User: How does a minibinder grip a mostly helical site where positively charged side chains lie among greasy and aromatic ones? The target is the swarming motility protein SwrAA from Bacillaceae.

Target sequence: MKKTSYQRELVYQGLVDEMSSVVSQLNAQASYSKYIRLFCMYLANYTAKSTIDEIDQSCVKDYFKYLTKSHKRLSITLSDIKKSMQMISDALQIDFDQSINDFSMTNSDLWNNLK

Starting binder: SEELEKYYKAYGIEPSTNPGDGGLDEFSLKNLISIFKDDVKDATKKYKKAKKSGDKKKAKKYKKEIKLDKIYTKIRKLELKEVLKEAAANN

Folding the sequences together gives this model.
């Protein structure tokens, strides 16, 4: 479904509020705000999802493929991607073992260039 | 613009507004700018904390981070200005 700018803003803010609520309950020393906003911007732009209950492992895999392909456009680093993985793992209880393998196999050259 | 091209080359940055599959639009650029503005604020707080504690190594690190985050903010603001200008020209 193609969303208008207005619809995307509503979905984005709702997702940010939901994710921020979940993350606020974690015993985390670092701020996840940047990584929440990057993820929710992706969801609002490129998916039909509007609640965190809809987010599955396939969605998360696609997000990390997007981050590695778009890292220069987004001005993000390998550290930003790793922290995004940690935030999503903590907030959504998603097991990254299989996702990390797929990510690594698909984008190994990009990981080397990000160093 | 010439200024943008210099930044893209100097920092290895892809234009966010490239045609084709998914240049960032007004919505995405505004949110990205907000993110980098917050990065500047956070790095500045860490810089001040490191200076106060006498940790010269961390202070130097965060000073570099502040500079980079300000540059990213400026680049995306320039791109937003171009996106809005093009939108006005096209109706």
């Amino acid at each position: 479904m193609k969303k208008t700018s207005y619809q995307r803003e509503l979905v984005y803010q709702g997702l940010v509020d939901e994710m921020s609520s979940v993350v606020s309950q974690l015993n985390a020393q670092a701020s996840y705000s940047k990584y929440i906003r990057l993820f929710c911007m992706y969801l609002a732009n490129y998916t039909a999802k509007s609640t965190i209950d809809e987010i599955d492992q396939s969605c998360v895999k696609d997000y990390f493929k997007y981050l590695t392909k778009s890292h220069k456009r987004l001005s993000i680093t390998l550290s930003d991607i790793k922290k995004s993985m940690q935030m999503i793992s903590d907030a959504l209880q998603i097991d990254f073992d299989q996702s990390i393998n797929d990510f690594s196999m698909t984008n190994s050259d990009l990981w080397n260039n990000l160093k | 613009s010439e200024e943008l091209e210099k930044y893209y080359k100097a920092y290895g940055i892809e234009p966010s507004t490239n045609p084709g599959d998914g240049g960032l639009d007004e919505f995405s650029l505004k949110n990205l700018i907000s993110i980098f503005k917050d990065d500047v604020k956070d790095a500045t707080k860490k810089y001040k904390k490191a200076k106060k504690s006498g940790d010269k190594k961390k202070a130097k690190k965060y000073k570099k981070e502040i500079k980079l985050d300000k540059i990213y903010t400026k680049i995306r603001k320039l791109e937003l200005k171009e996106v809005l200008k093009e939108a006005a020209a096209n109706n």

Advisor: It has to cover nonpolar surface while leaving charged groups with partners or water. All structures and outcomes here come from a structure prediction model, so real binding may differ. Each candidate is compared with the template, the best design so far, from which it is made.

User: What does I to F at position 35, in the binder's second helix, do?

Advisor: Computed binding goes down. I35 rests against target K34, R37 and L38. The ring keeps K34 and reaches I76 but leaves the other two, suggesting a poorer fit.

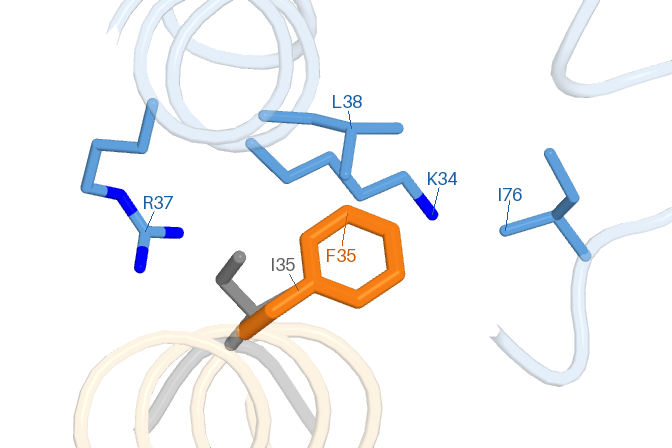
I to F at position 35 near target K34, R37, L38 and I76, with the old side chain gray, the new orange and target residues blue. Here and below, any dashes link polar atoms that lie close in one sampled model; the text goes by what most predictions agree on, which may be fewer bonds.

User: And D to Y at position 39, a turn further along?

Advisor: The modelled interaction is about the same. Tyrosine gives up a salt bridge to target K34 but lies against K34 and D80, and the binder's loop gains backbone hydrogen bonds, perhaps compensating. The template keeps D39.

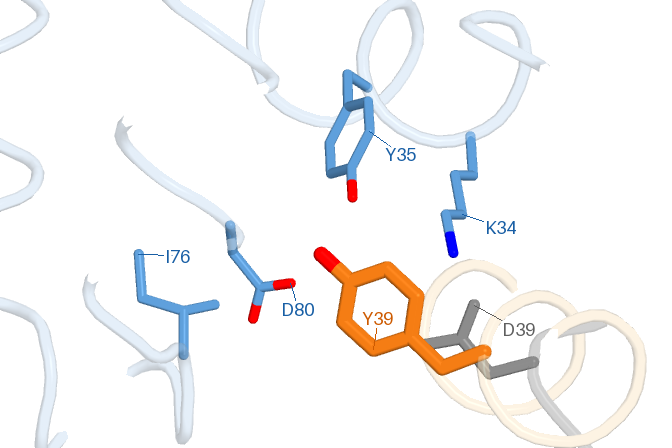
D to Y at position 39, with target K34, Y35, I76 and D80.

User: What about L to D at position 32 with F to Y at position 36?

Advisor: Computed binding drops sharply. Y36 keeps the contact with target S75 and adds hydrogen bonds to the R73 and L74 backbone, while binder R76 loses its bond to S75. Position 32 only grazes the target either way. A carboxylate near greasy target M41 may be costly, but neither mutation is isolated.

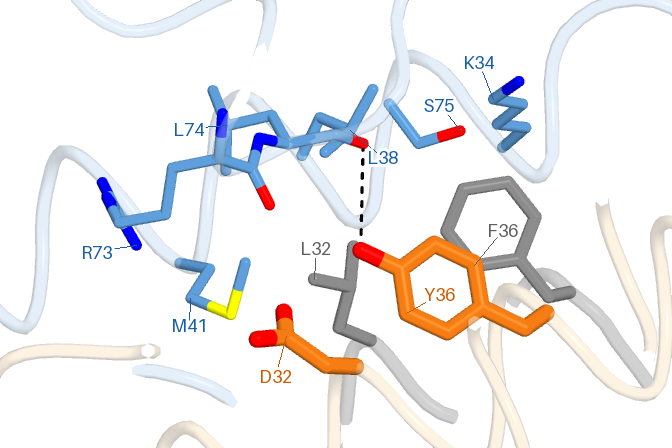
L to D at position 32 and F to Y at position 36, with target M41, R73, L74 and S75.

User: G to I at position 22, plus L to V at position 32?

Advisor: This candidate's modelled interaction is weaker. In the binder's loop, position 22 trades a backbone hydrogen bond to target R73 for packing against N45 and Y46, while V32 meets target M41. Losing glycine's flexibility may matter, though either mutation could be responsible.

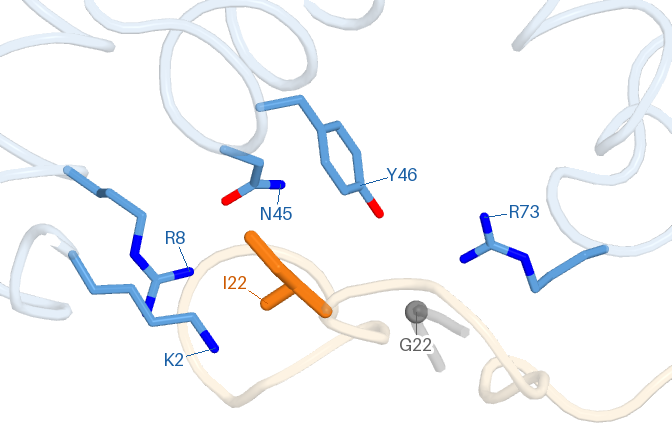
G to I at position 22, with target N45, Y46 and R73.

User: How about G to E at position 20?

Advisor: Computed binding holds level. Neither residue makes lasting contact from this loop position, and a new backbone hydrogen bond from binder D21 to target R73 brings no evident benefit.

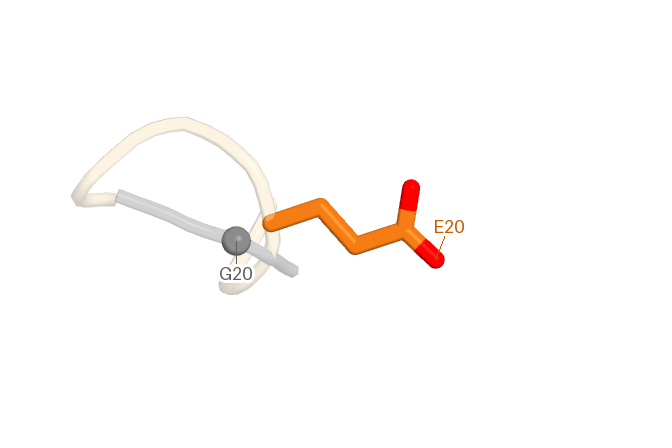
G to E at position 20, with no target residue close enough to draw.

User: And G to D at position 12, also in the loop?

Advisor: There is little change in computed binding, so the mutation is dropped. Glycine only brushes target K72, whereas aspartate forms a salt bridge with it. Competition from water may leave that pair worth little.

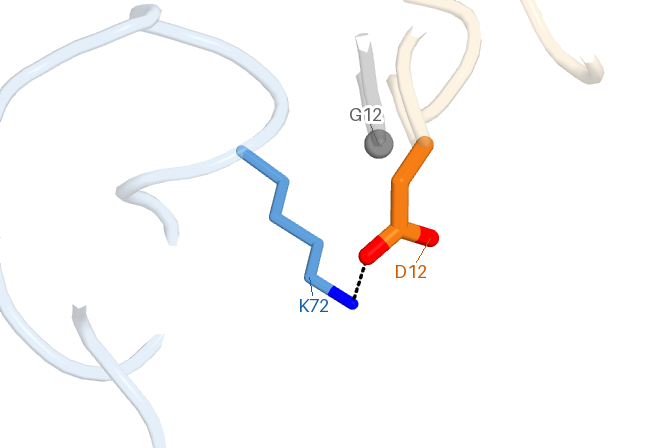
G to D at position 12, with target K72.

User: What follows from I to L at position 35 with D to N at position 39?

Advisor: The modelled interaction gets weaker. Leucine retains target K34 and L38 but loses R37, and neutral asparagine touches K34 without the salt bridge. Either loss could contribute.

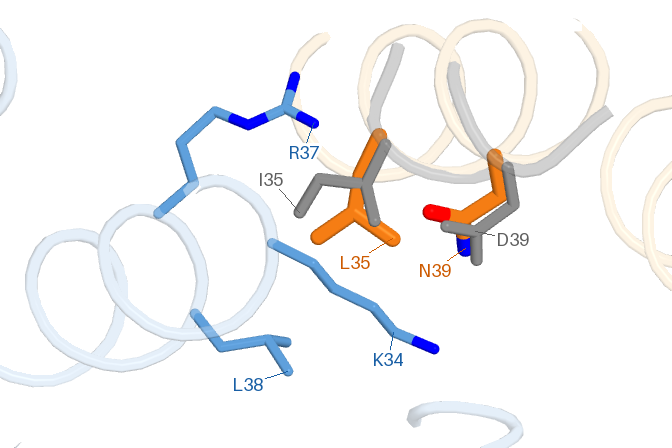
I to L at position 35 and D to N at position 39, with target K34, R37 and L38.

User: L to R at position 32?

Advisor: Computed binding stays about where it is. Unlike the loosely placed leucine, arginine leans on target L38 and hydrogen bonds to the L74 and S75 backbone. Its charge also approaches target K34, and repulsion may cancel the gains.

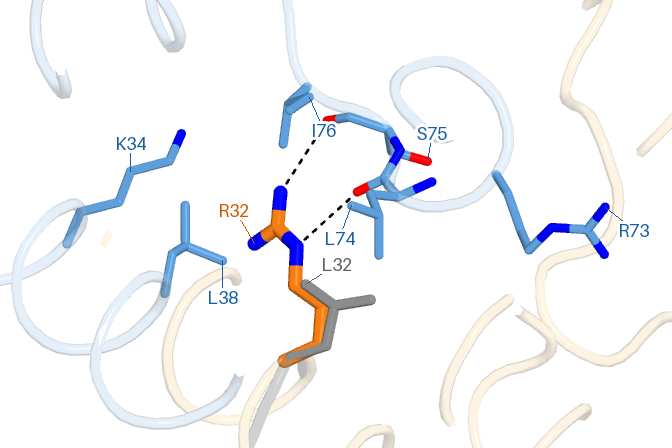
L to R at position 32, with target K34, L38, L74 and S75.

User: What about L to P at position 24 with I to T at position 35?

Advisor: The modelled interaction becomes far weaker. In the template, L24 touches target R73, and I35 covers target K34, R37 and L38. This candidate cannot be placed reliably, so there are no new contacts to interpret. A constrained loop or lost nonpolar surface could be the cause.

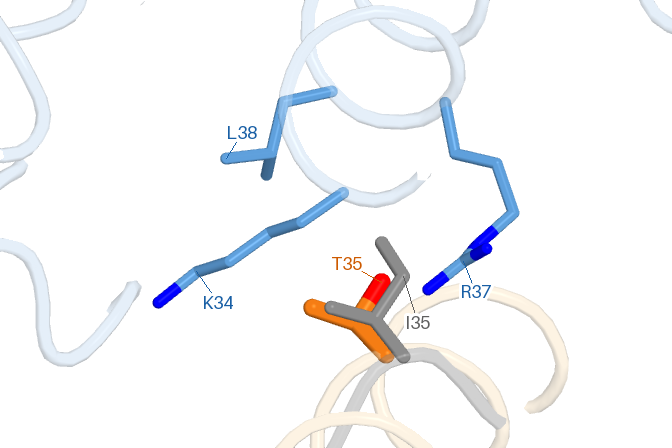
I to T at position 35, with target K34, R37 and L38.

User: S to N at position 28, early in the second helix?

Advisor: Computed binding is essentially unchanged. Both side chains hydrogen bond to target N45, and asparagine's added contact with M41 makes no evident difference.

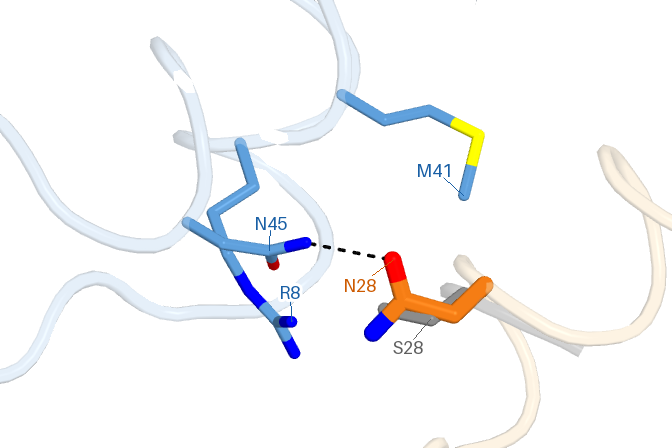
S to N at position 28, with target R8, M41 and N45.

User: I to H at position 13, together with N to F at position 31?

Advisor: Computed binding falls steeply. Histidine hydrogen bonds to the backbone of target K72, which isoleucine only skims, and F31 sits against target Y12 as N31 does. These contacts do not explain the fall.

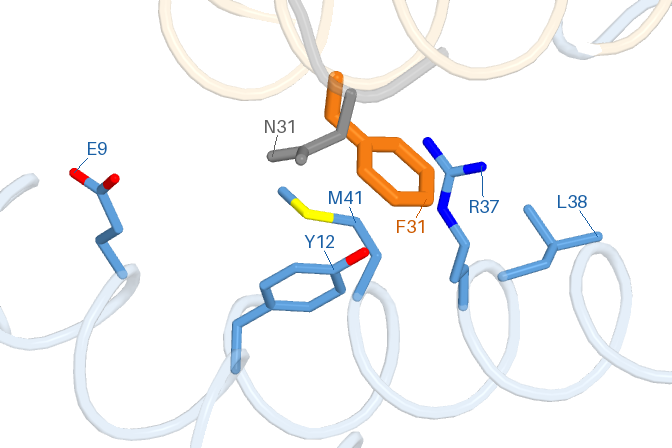
N to F at position 31, with target E9, Y12, R37, L38 and M41.

User: And L to I at position 32?

Advisor: The modelled interaction is neither stronger nor weaker. Isoleucine settles against target M41 in place of leucine's glancing contacts with L38, R73 and L74. The starting design remains the template.

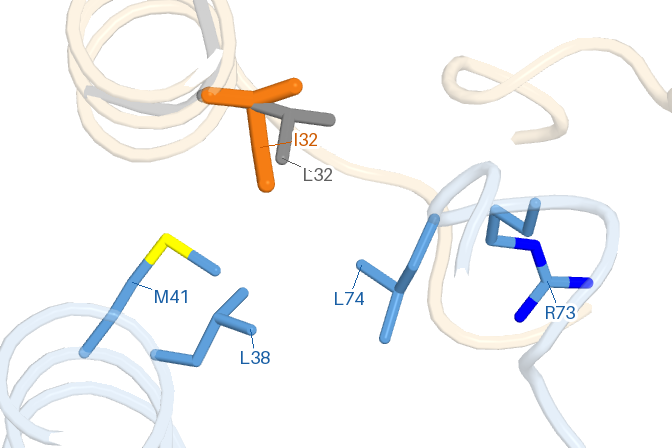
L to I at position 32, with target L38, M41, R73 and L74.

User: G to Q at position 23 with I to W at position 35?

Advisor: Computed binding goes down. Position 23 stays at the fringe. Tryptophan spreads over target K34, Y35, L38, I76 and D80 but leaves R37, which also loses its hydrogen bond from binder S34. The bulk may disturb neighbouring contacts, though the glutamine could contribute too.

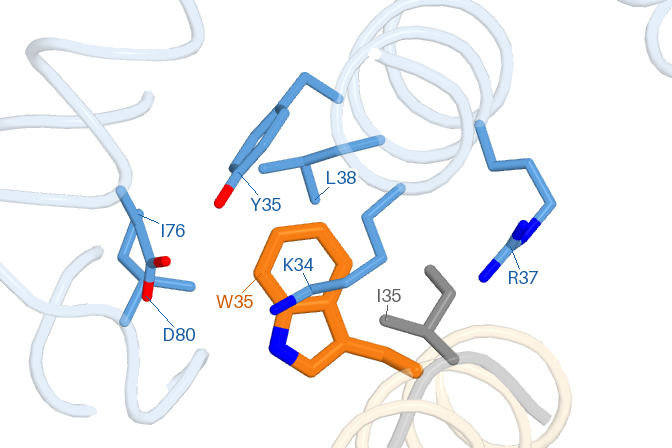
I to W at position 35, with target K34, Y35, R37, L38, I76 and D80.

User: What if I to W at position 35 comes with F to H at position 27?

Advisor: The modelled interaction gets much weaker, and no reliable placement emerges. The template's F27 nestles among target R8, E9, Y12, A44 and N45. Since the other W35 candidate suffers less, a smaller, more polar ring probably suits this patch poorly.

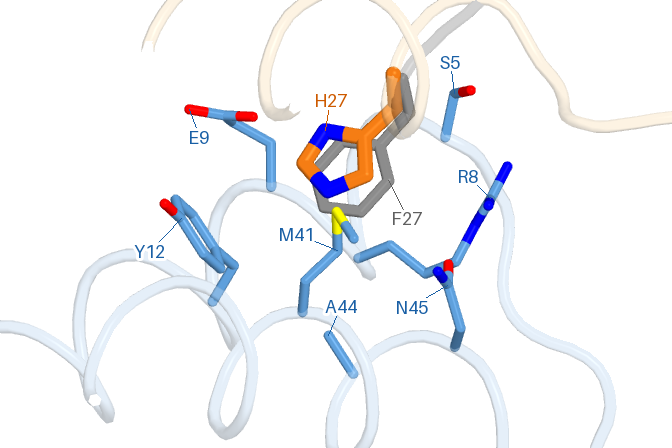
F to H at position 27, laid onto the earlier design's pose, with target R8, E9, Y12, A44 and N45.

User: P to Q at position 15 with S to P at position 28?

Advisor: Computed binding goes up, and both mutations enter the template. Position 15 still only grazes target R73. P28 exchanges serine's hydrogen bond to target N45 for packing against M41, and proline is often tolerated near a helix's start. Binder E14 and D21 gain polar links to target R73, and binder F27 reaches target S5. Neither mutation can take sole credit.

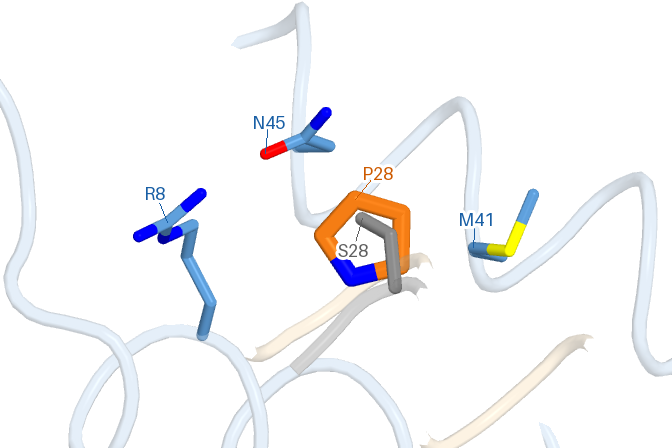
S to P at position 28, with target R8, M41 and N45.

User: N to I at position 31?

Advisor: The modelled interaction gets stronger, making this candidate the template. N31 touches target Y12 and M41 and hydrogen bonds to Y12. Isoleucine keeps both neighbours without that bond, suggesting that the ring and thioether prefer an aliphatic partner.

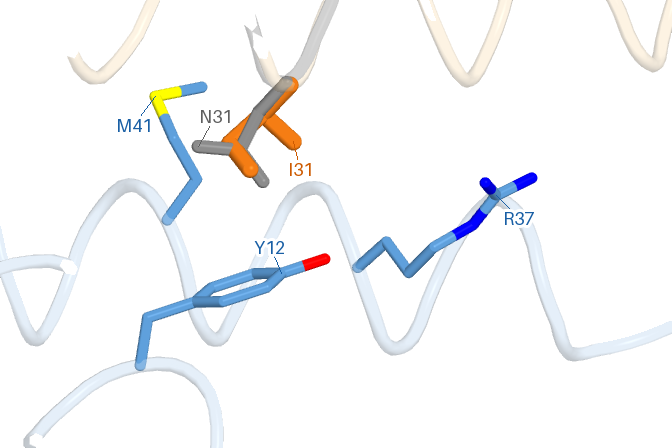
N to I at position 31, with target Y12, R37 and M41.

User: D to K at position 39?

Advisor: Computed binding rises, and the mutation is kept. The salt bridge switches from target K34 to D80, while packing against K34 remains. Binder I31 and S34 add contacts with target R37, and binder D38 with target K34. Lysine's reach to D80 may help seat the helix.

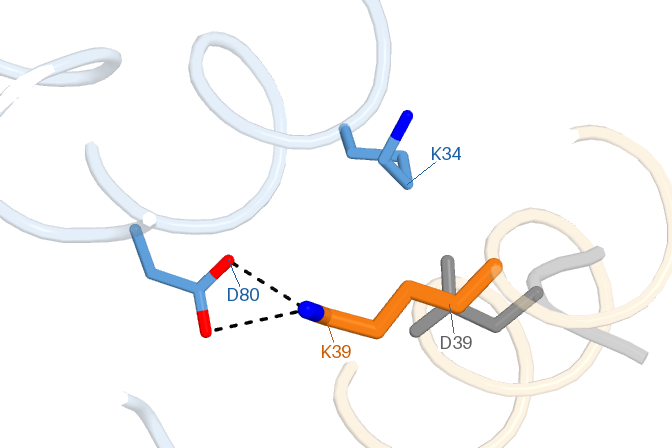
D to K at position 39, with target K34 and D80.

User: Which design is best overall?

Advisor: The one carrying Q15, P28, I31 and K39. Its computed binding is far above the starting design's, and its interface is predicted with confidence.

Final binder: SEELEKYYKAYGIEQSTNPGDGGLDEFPLKILISIFKDKVKDATKKYKKAKKSGDKKKAKKYKKEIKLDKIYTKIRKLELKEVLKEAAANN

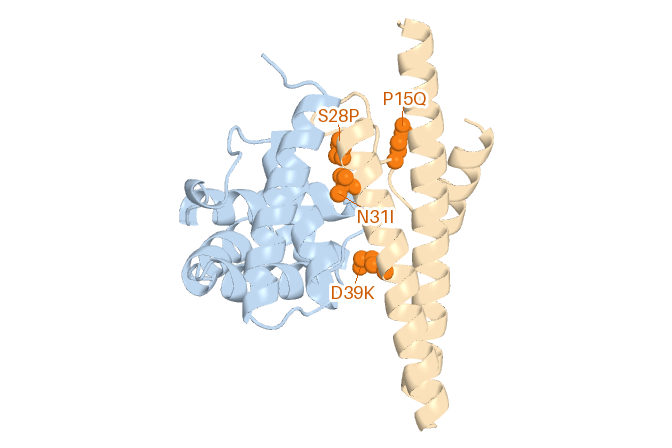
The final complex, with the target pale blue, the binder pale orange and side chains that differ from the start as orange spheres.

User: So what does this target want from a binder?

Advisor: The predictions favor a nonpolar face on the second helix: F27 amid target R8, Y12 and A44, P28 against target M41, I31 against target Y12 and M41, and I35 across target K34, R37 and L38. Around it they favor matched charges, pairing binder D25 with target K2 and R8, D38 with target R37, D42 with target K34, and K39 with target D80. The binder's backbone at D21 and G22 holds target R73, and its third helix offers R76 to target R73 and S75.

They disfavor a bulky ring at binder position 35, and every candidate replacing that isoleucine fares worse. Binder I22, P24, H27, F31 and D32 also warrant caution, although each appears only alongside another mutation. An extra salt bridge or hydrogen bond at the rim does not by itself ensure stronger computed binding.